The target was an SH3 domain-containing protein from Alphaproteobacteria, and the sequence used may represent a single domain of it.

Target sequence: MVAPGPSAAQQQASPPAKAGNPSGLPIPRWVSIRAKEANLRTGPGARYPIDWVLQRRALPAEVVGEFENWRQIKVQDGTVGWVHKSMLSGKRMATVTAARVRILHAPDTDAPVAAFVEDGVIVALDGCEATWCRIAIASHGVEGWMARSALWGIYDGEAVER

The site lay across several β-strands and their adjoining loops. One part presented the nonpolar side chains of Ile50, Trp52 and Val53, flanked by Asp51, Gln55 and Arg56. Another included Ala99, Arg100, Phe116, His140 and the acidic pair Glu118 and Asp119.

The binder was a 72-residue miniprotein with two helices joined by a loop.

Starting sequence: MEKLEAFLKRLGRILKRFEKEFKRIVKIAKKVFKEAESEEEKKRVRKRFFQRMRFLFKQFAGNFKRAIKDYQ

Each trial introduced mutations into the working design, meaning the best design found up to that point, and was judged against it. All structures and binding outcomes described here were computed, not measured.

## Trial 1: G62L/R66N

Both mutations lay in helix 2 of the binder, where Gly62 grazed target Gln55 and Arg66 formed a hydrogen bond with target Asn39. Predicted engagement of the target by the G62L/R66N variant waned, and the starting design was kept.

The variant could not be placed reliably on the target, so its contacts were unknown. Leucine may have crowded the space near Gln55, or asparagine may have been too short to replace arginine.

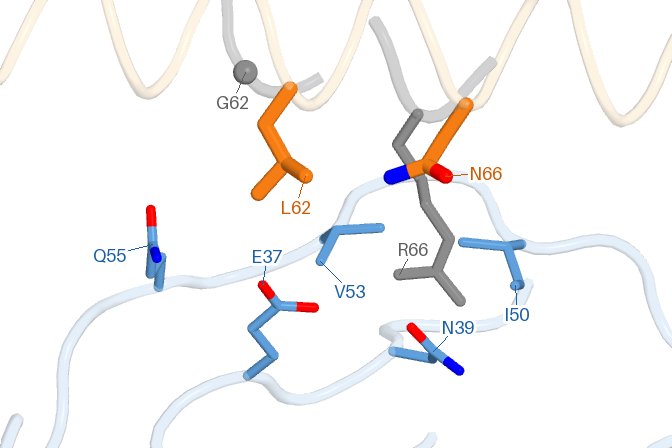
G62L and R66N near target Glu37, Asn39, Ile50, Val53 and Gln55, with old side chains in gray, new ones in orange and target residues in blue. The close-ups each come from a single predicted structure, whose polar contacts are dashed; a bond that most other predictions lack is treated as absent in the text.

## Trial 2: R17A/R48L

Binder Arg17, in helix 1, formed a salt bridge with target Asp51 and packed against Trp52 and Thr79. Binder Arg48, in helix 2, met target Asp119 through packing, a salt bridge and a backbone hydrogen bond. The R17A/R48L variant was predicted to bind the target worse and was discarded.

No dependable binding mode emerged. Neither alanine nor leucine can pair with a carboxylate, so lost charge complementarity was a plausible cause, although the two mutations could not be assessed separately.

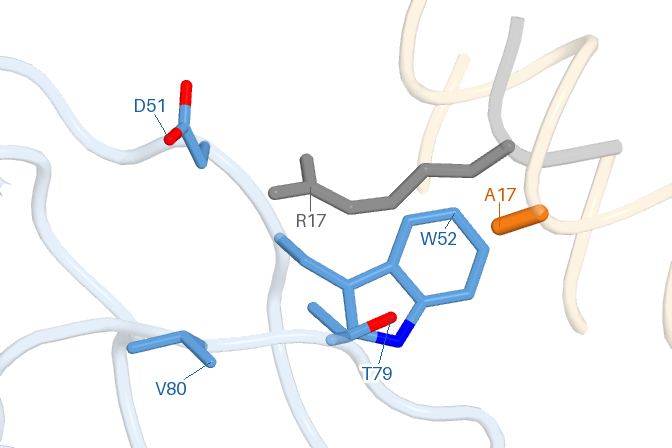
R17A beside target Asp51, Trp52, Thr79 and Val80.

## Trial 3: I14V/E21N

In helix 1 of the binder, Ile14 rested on target Trp52, while Glu21 lay close to the like charge of target Asp77. The I14V/E21N variant, built from the working design, was predicted to be the weaker binder and was not retained.

Its position on the target was uncertain. Asparagine should have relieved any repulsion, but it favors helices less than glutamate does, and the smaller valine may have covered the tryptophan less well.

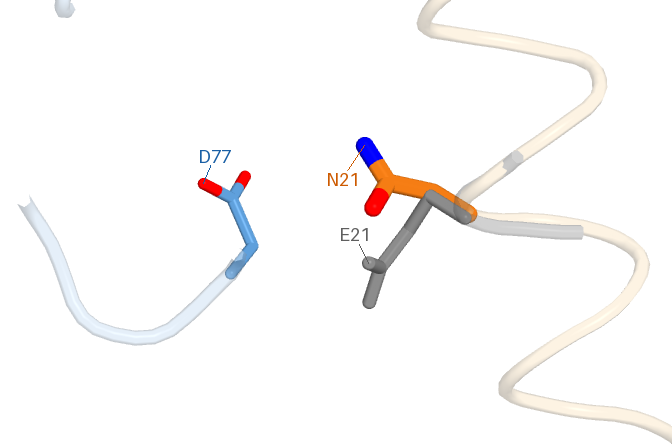
E21N near target Asp77, with the variant laid onto the earlier design's pose.

## Trial 4: I14L/F55Y

Binder Ile14, the contact with target Trp52, was mutated together with Phe55, which lay in helix 2 against target Arg56. Modelled engagement by the I14L/F55Y variant declined, leaving the working design unchanged.

Again, no reliable complex was obtained. Both mutations were conservative, one changing the branching of a side chain and the other adding a hydroxyl group. One or both positions may have been sensitive to exact shape.

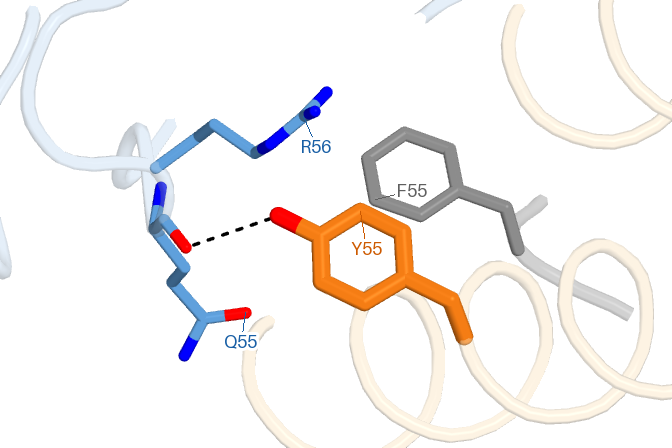
F55Y beside target Gln55 and Arg56.

## Trial 5: R66Q

Binder Arg66, hydrogen-bonded to target Asn39, was mutated alone. The R66Q variant was predicted to bind the target far better and became the working design.

Gln66 packed against target Ile50 and Val53, and the binder shifted on the site. Binder Arg10 lost its packing on Ile50, but contacts appeared elsewhere: binder Ile28 met target Glu118, Glu35 packed against target Arg100, and Glu41 formed a salt bridge with that arginine. A neutral side chain of moderate length probably suited the nonpolar patch better than arginine, allowing the helices to settle across more of the site. Asparagine, tried alongside G62L in trial 1, has a shorter reach.

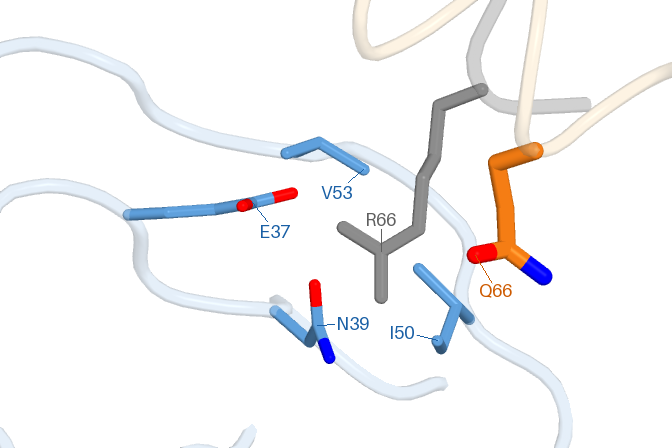
R66Q among target Glu37, Asn39, Ile50 and Val53.

## Trial 6: E35Q/F55Y

Binder Glu35, late in helix 1, packed against target Arg100 and made a backbone hydrogen bond with it, while binder Phe55 rested on target Arg56. Derived from the new working design, the E35Q/F55Y variant was the weaker binder in the prediction and was set aside.

The binder adopted a different pose, in which Gln35 had no consistent partner and Tyr55 packed against target Gln76 and Asp77, hydrogen-bonding to the former. Removing a negative charge near Arg100 may have loosened the original arrangement, or the new hydroxyl may have favored another.

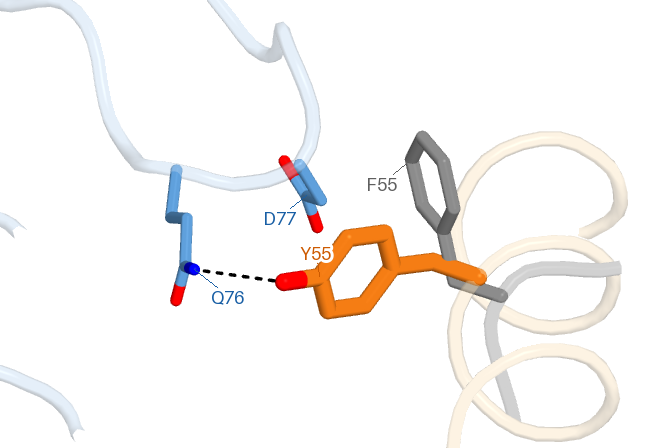
F55Y near target Gln76 and Asp77, with the old binder laid onto the new pose.

## Trial 7: Q66W

Binder Gln66, which lay on target Ile50 and Val53, was replaced with tryptophan. Predicted engagement by the Q66W variant fell sharply, and glutamine was kept.

The variant found no well-defined position on the target. A nonpolar patch might seem to invite an aromatic residue, but the rigid indole ring was probably too bulky for this space.

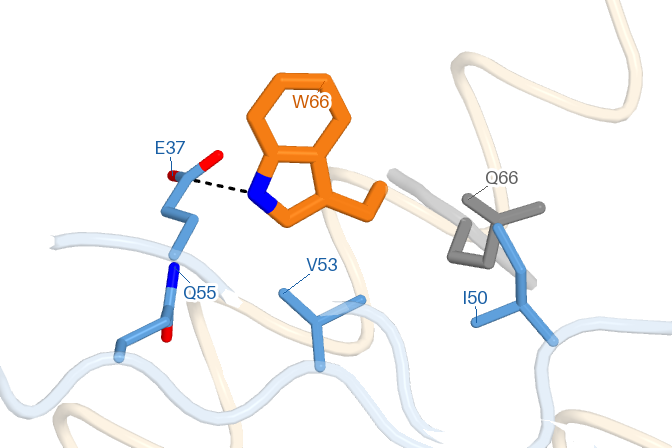
Q66W among target Glu37, Ile50, Val53 and Gln55.

## Trial 8: I28P

Binder Ile28, within helix 1, packed against target Ala99, Glu118 and Asp119. The I28P variant was computed to bind far worse and was rejected.

Pro28 made no lasting contact, and the pose shifted. Binder Arg24 lost its salt bridge with target Asp119, Lys31 left target Ala99, and Arg44 approached the like charge of target Arg100. Binder Arg17 traded its hydrogen bond with target Thr79 for a salt bridge with Asp51. Proline lacks the amide hydrogen needed within a helix, so it likely distorted the segment that carried several contacts.

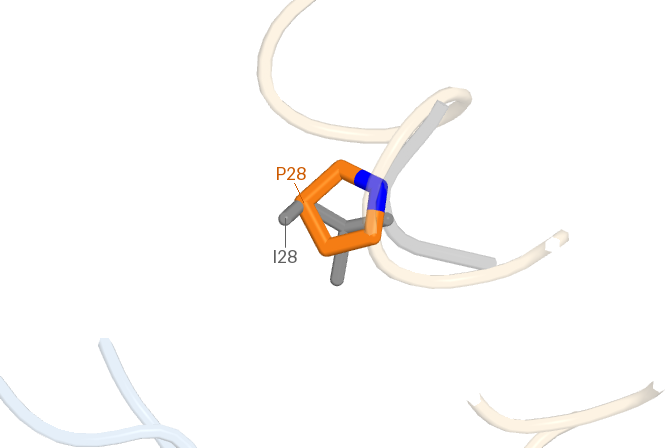
I28P, with the old binder laid onto the new pose and no target residue close enough to be drawn.

## Trial 9: R48A

In the working design, binder Arg48 packed against target Glu118, Val121 and His140 and formed a salt bridge with Glu118. The R48A variant made from it was predicted to be by far the weaker binder, so arginine stayed.

Ala48 retained only packing on Glu118. Binder Glu41 gained packing on target Arg100, but Ile28 lost target Ala99 and Glu118, and Lys31 also left Ala99. This single mutation suggested that arginine supplied both reach and charge, and helped hold the neighboring helix against the target.

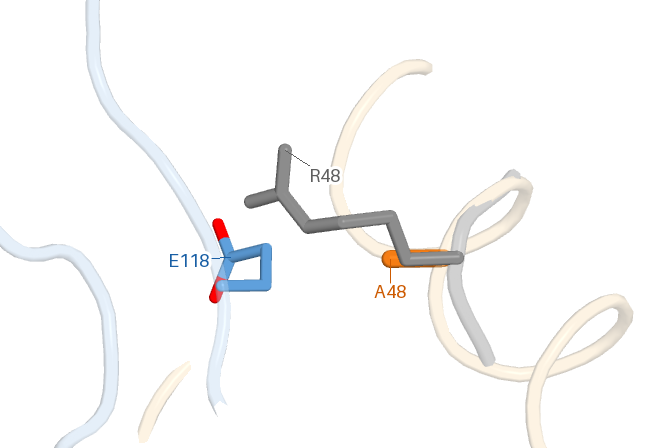
R48A beside target Glu118, with the old binder laid onto the new pose.

## Trial 10: V32L/G62A

Binder Val32, in helix 1, packed against target Arg100, whereas binder Gly62 only brushed target Val53 and Gln55. Computed engagement by the V32L/G62A variant weakened, and the pair was not adopted.

Ala62 packed against Val53 and Gln55, while Leu32 contacted target Ala99 instead of Arg100. Binder Ile28 lost target Ala99 and Glu118, and Arg17 lost its hydrogen bond with target Thr79. The longer leucine may have displaced helix 1, although this trial alone could not assign the cause.

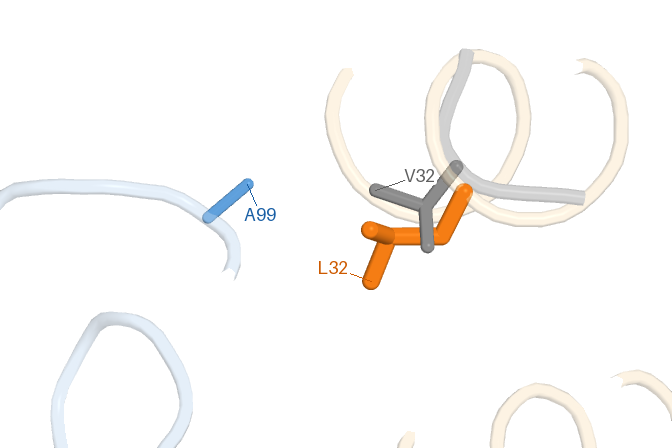
V32L beside target Ala99, with the old binder laid onto the new pose.

## Trial 11: V32L

Binder Val32, resting on target Arg100, was next changed to leucine on its own. The V32L variant was predicted to bind much worse and was dropped.

No trustworthy pose was found, consistent with a snug space that could not accept a longer side chain. The milder decline in trial 10 suggested that G62A had partly offset the effect of leucine.

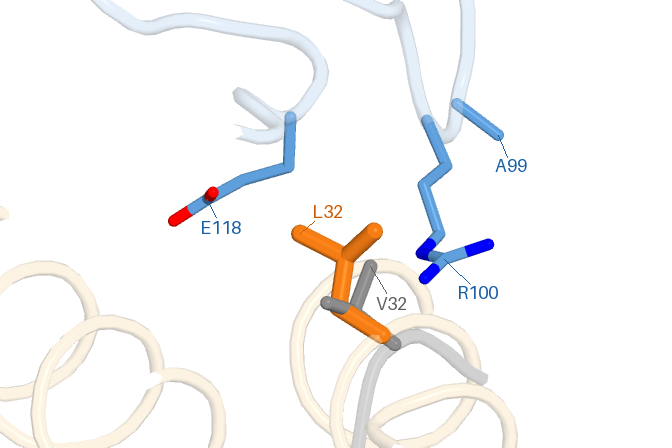
V32L near target Ala99, Arg100 and Glu118, with the variant laid onto the earlier design's pose.

## Trial 12: R48A/D70T

Binder Arg48, which contacted target Glu118, Val121 and His140, was mutated along with Asp70, which skimmed target Ile50 from the end of helix 2. Relative to the working design, the R48A/D70T variant was a much weaker predicted binder and was not carried forward.

Ala48 again touched only Glu118, and Thr70 had no stable contact. Binder Arg10 and Arg17 gained polar interactions with target Asp51, but Arg17 lost its hydrogen bond with Thr79, and Ile28 lost target Ala99 and Glu118. As in trial 9, removing Arg48 was probably sufficient to explain the result.

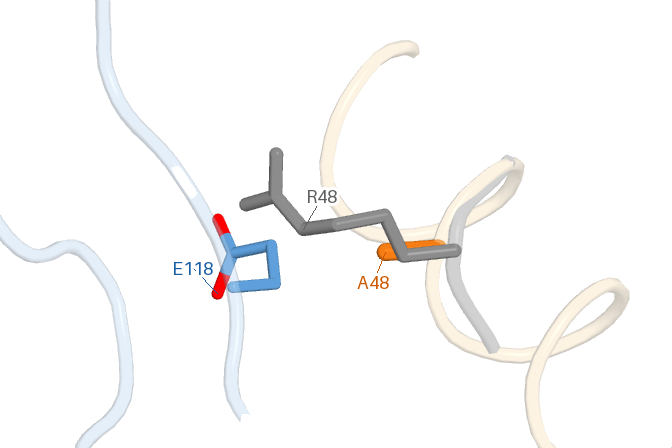
R48A next to target Glu118, with the old binder laid onto the new pose.

## Trial 13: E37Y/Q59E

Glu37, in the binder's loop, lightly touched target Arg100 and Phe116. Gln59, in helix 2, packed against target Trp52 and hydrogen-bonded to the backbone of Val53 and Gln55. Modelled engagement by the E37Y/Q59E variant dropped steeply, and the working design stood.

The binder took up another pose. Tyr37 had no steady partner, while Glu59 hydrogen-bonded to the backbone of target Gly120 and lay against the like charge of Asp119. Glutamate cannot donate side-chain hydrogen bonds as glutamine does, which may have released the original backbone contacts. Losing the acid near Arg100 could also have contributed.

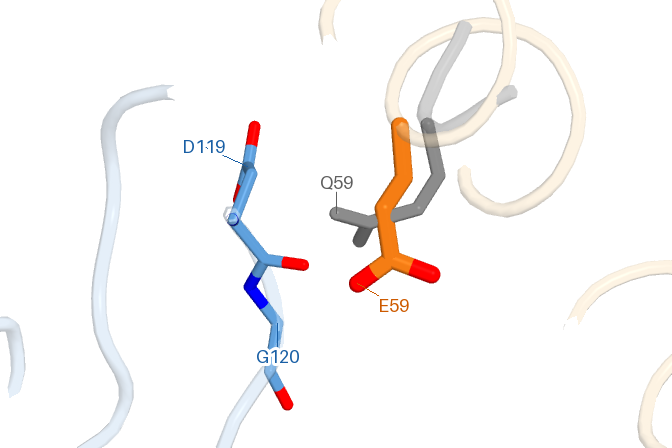
Q59E near target Asp119 and Gly120, with the old binder laid onto the new pose.

## Trial 14: E40K/R54E

Neither Glu40 nor Arg54, both in helix 2 of the binder, maintained contact with the target. The E40K/R54E variant was expected to bind far worse and was discarded.

The new residues also stayed clear of the target, yet the pose shifted. Binder Ile28, Glu41 and Arg44 lost their packing on target Glu118, Phe116 and His140, respectively. Direct contacts did not explain this result, although the charge reversals may have disturbed interactions within the binder.

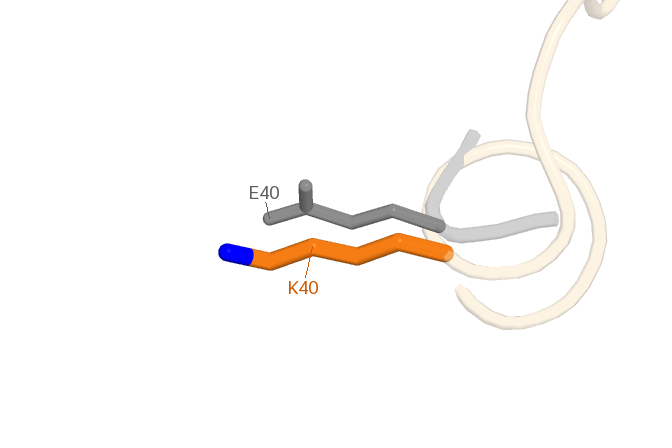
E40K, with the old binder laid onto the new pose and no target residue near enough to be drawn.

## Trial 15: I28V/G62A

Binder Ile28 packed against target Ala99, Glu118 and Asp119, and binder Gly62 made slight contact with target Val53 and Gln55. The I28V/G62A variant, built from the working design, was predicted to be the stronger binder and replaced it.

Val28 kept the packing on Glu118 and Asp119, Ala62 packed against Val53 and Gln55, and binder Arg48 gained a hydrogen bond with target His140. Alanine probably filled a small gap and stabilized the helix, in keeping with trials 10 and 11. The smaller valine may also have fitted more comfortably. Neither mutation was tested alone, so the gain belonged to the pair.

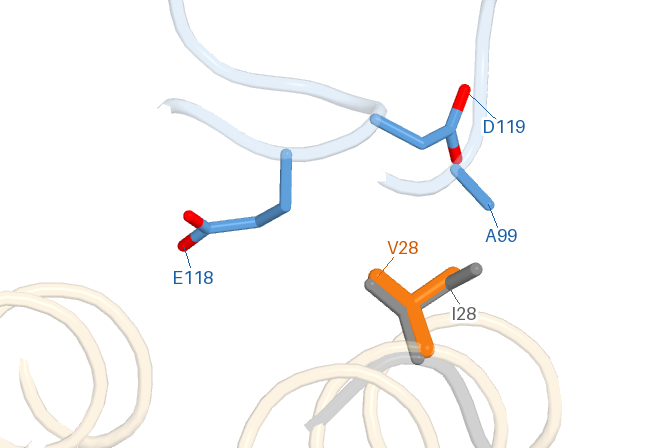
I28V beside target Ala99, Glu118 and Asp119.

## Trial 16: K47R

Binder Lys47, in helix 2, packed against target His140. Predicted engagement by the K47R variant persisted essentially unchanged, and lysine was retained.

Arg47 preserved that packing and added a hydrogen bond to the backbone of target Ser139. Either long, basic side chain apparently served here, and the extra bond may have done little more than replace one with water.

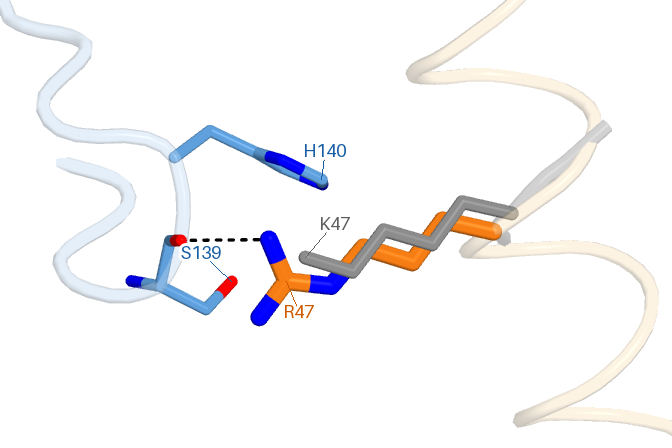
K47R beside target Ser139 and His140.

## Trial 17: V32A/A62L

Binder Val32 rested on target Arg100, and binder Ala62 on target Val53 and Gln55. The V32A/A62L variant was predicted to bind far worse and was rejected.

Ala32 lost steady contact, while Leu62 kept the same partners as alanine. Binder Val28 lost target Glu118 and Asp119, and Lys31 lost target Ala99. Alanine may have been too small to support helix 1, or leucine may have levered the binder away. The two effects could not be separated.

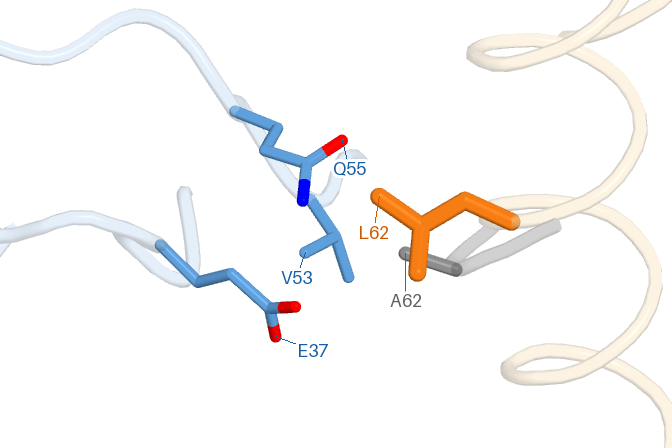
A62L near target Glu37, Val53 and Gln55.

## The final design

The best design was the one from trial 15, carrying I28V/G62A/R66Q. It was predicted to bind far better than the starting design, and its interface was modelled with confidence.

Final sequence: MEKLEAFLKRLGRILKRFEKEFKRIVKVAKKVFKEAESEEEKKRVRKRFFQRMRFLFKQFAANFKQAIKDYQ

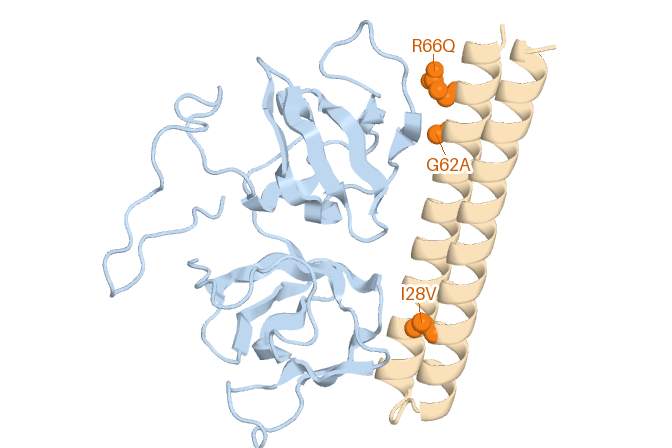
The final complex, with the target in pale blue, the binder in pale orange and side chains that differ from the start as orange spheres.

Around target Ile50, Trp52, Val53 and Gln55, the predictions favored close packing by neutral side chains. The clearest preference was for glutamine at binder position 66, over arginine or tryptophan. Nearby, binder Ala62 filled a small space, Gln59 and Asn63 hydrogen-bonded to the target backbone, and Ile14 and Arg17 lay on Trp52. Binder Phe55 covered target Arg56.

At the charged parts of the site, the predictions favored complementary side chains. Binder Arg48 paired with target Glu118 and reached His140, while Arg24 paired with target Asp119 and Arg13 with target Asp51. Binder Glu35, Glu37 and Glu41 surrounded target Arg100. Among these charges, compact valines suited binder positions 28 and 32, and position 47 accepted lysine or arginine.

The single mutations argued against tryptophan at binder position 66, leucine at 32, proline at 28 and alanine at 48. Less directly, paired mutations cautioned against leucine at 62, tyrosine at 55, glutamate at 59, changes at 14 and charge reversals at 40 and 54. Overall, the predictions favored intact helices, matched charges and side chains that filled the available space without crowding it.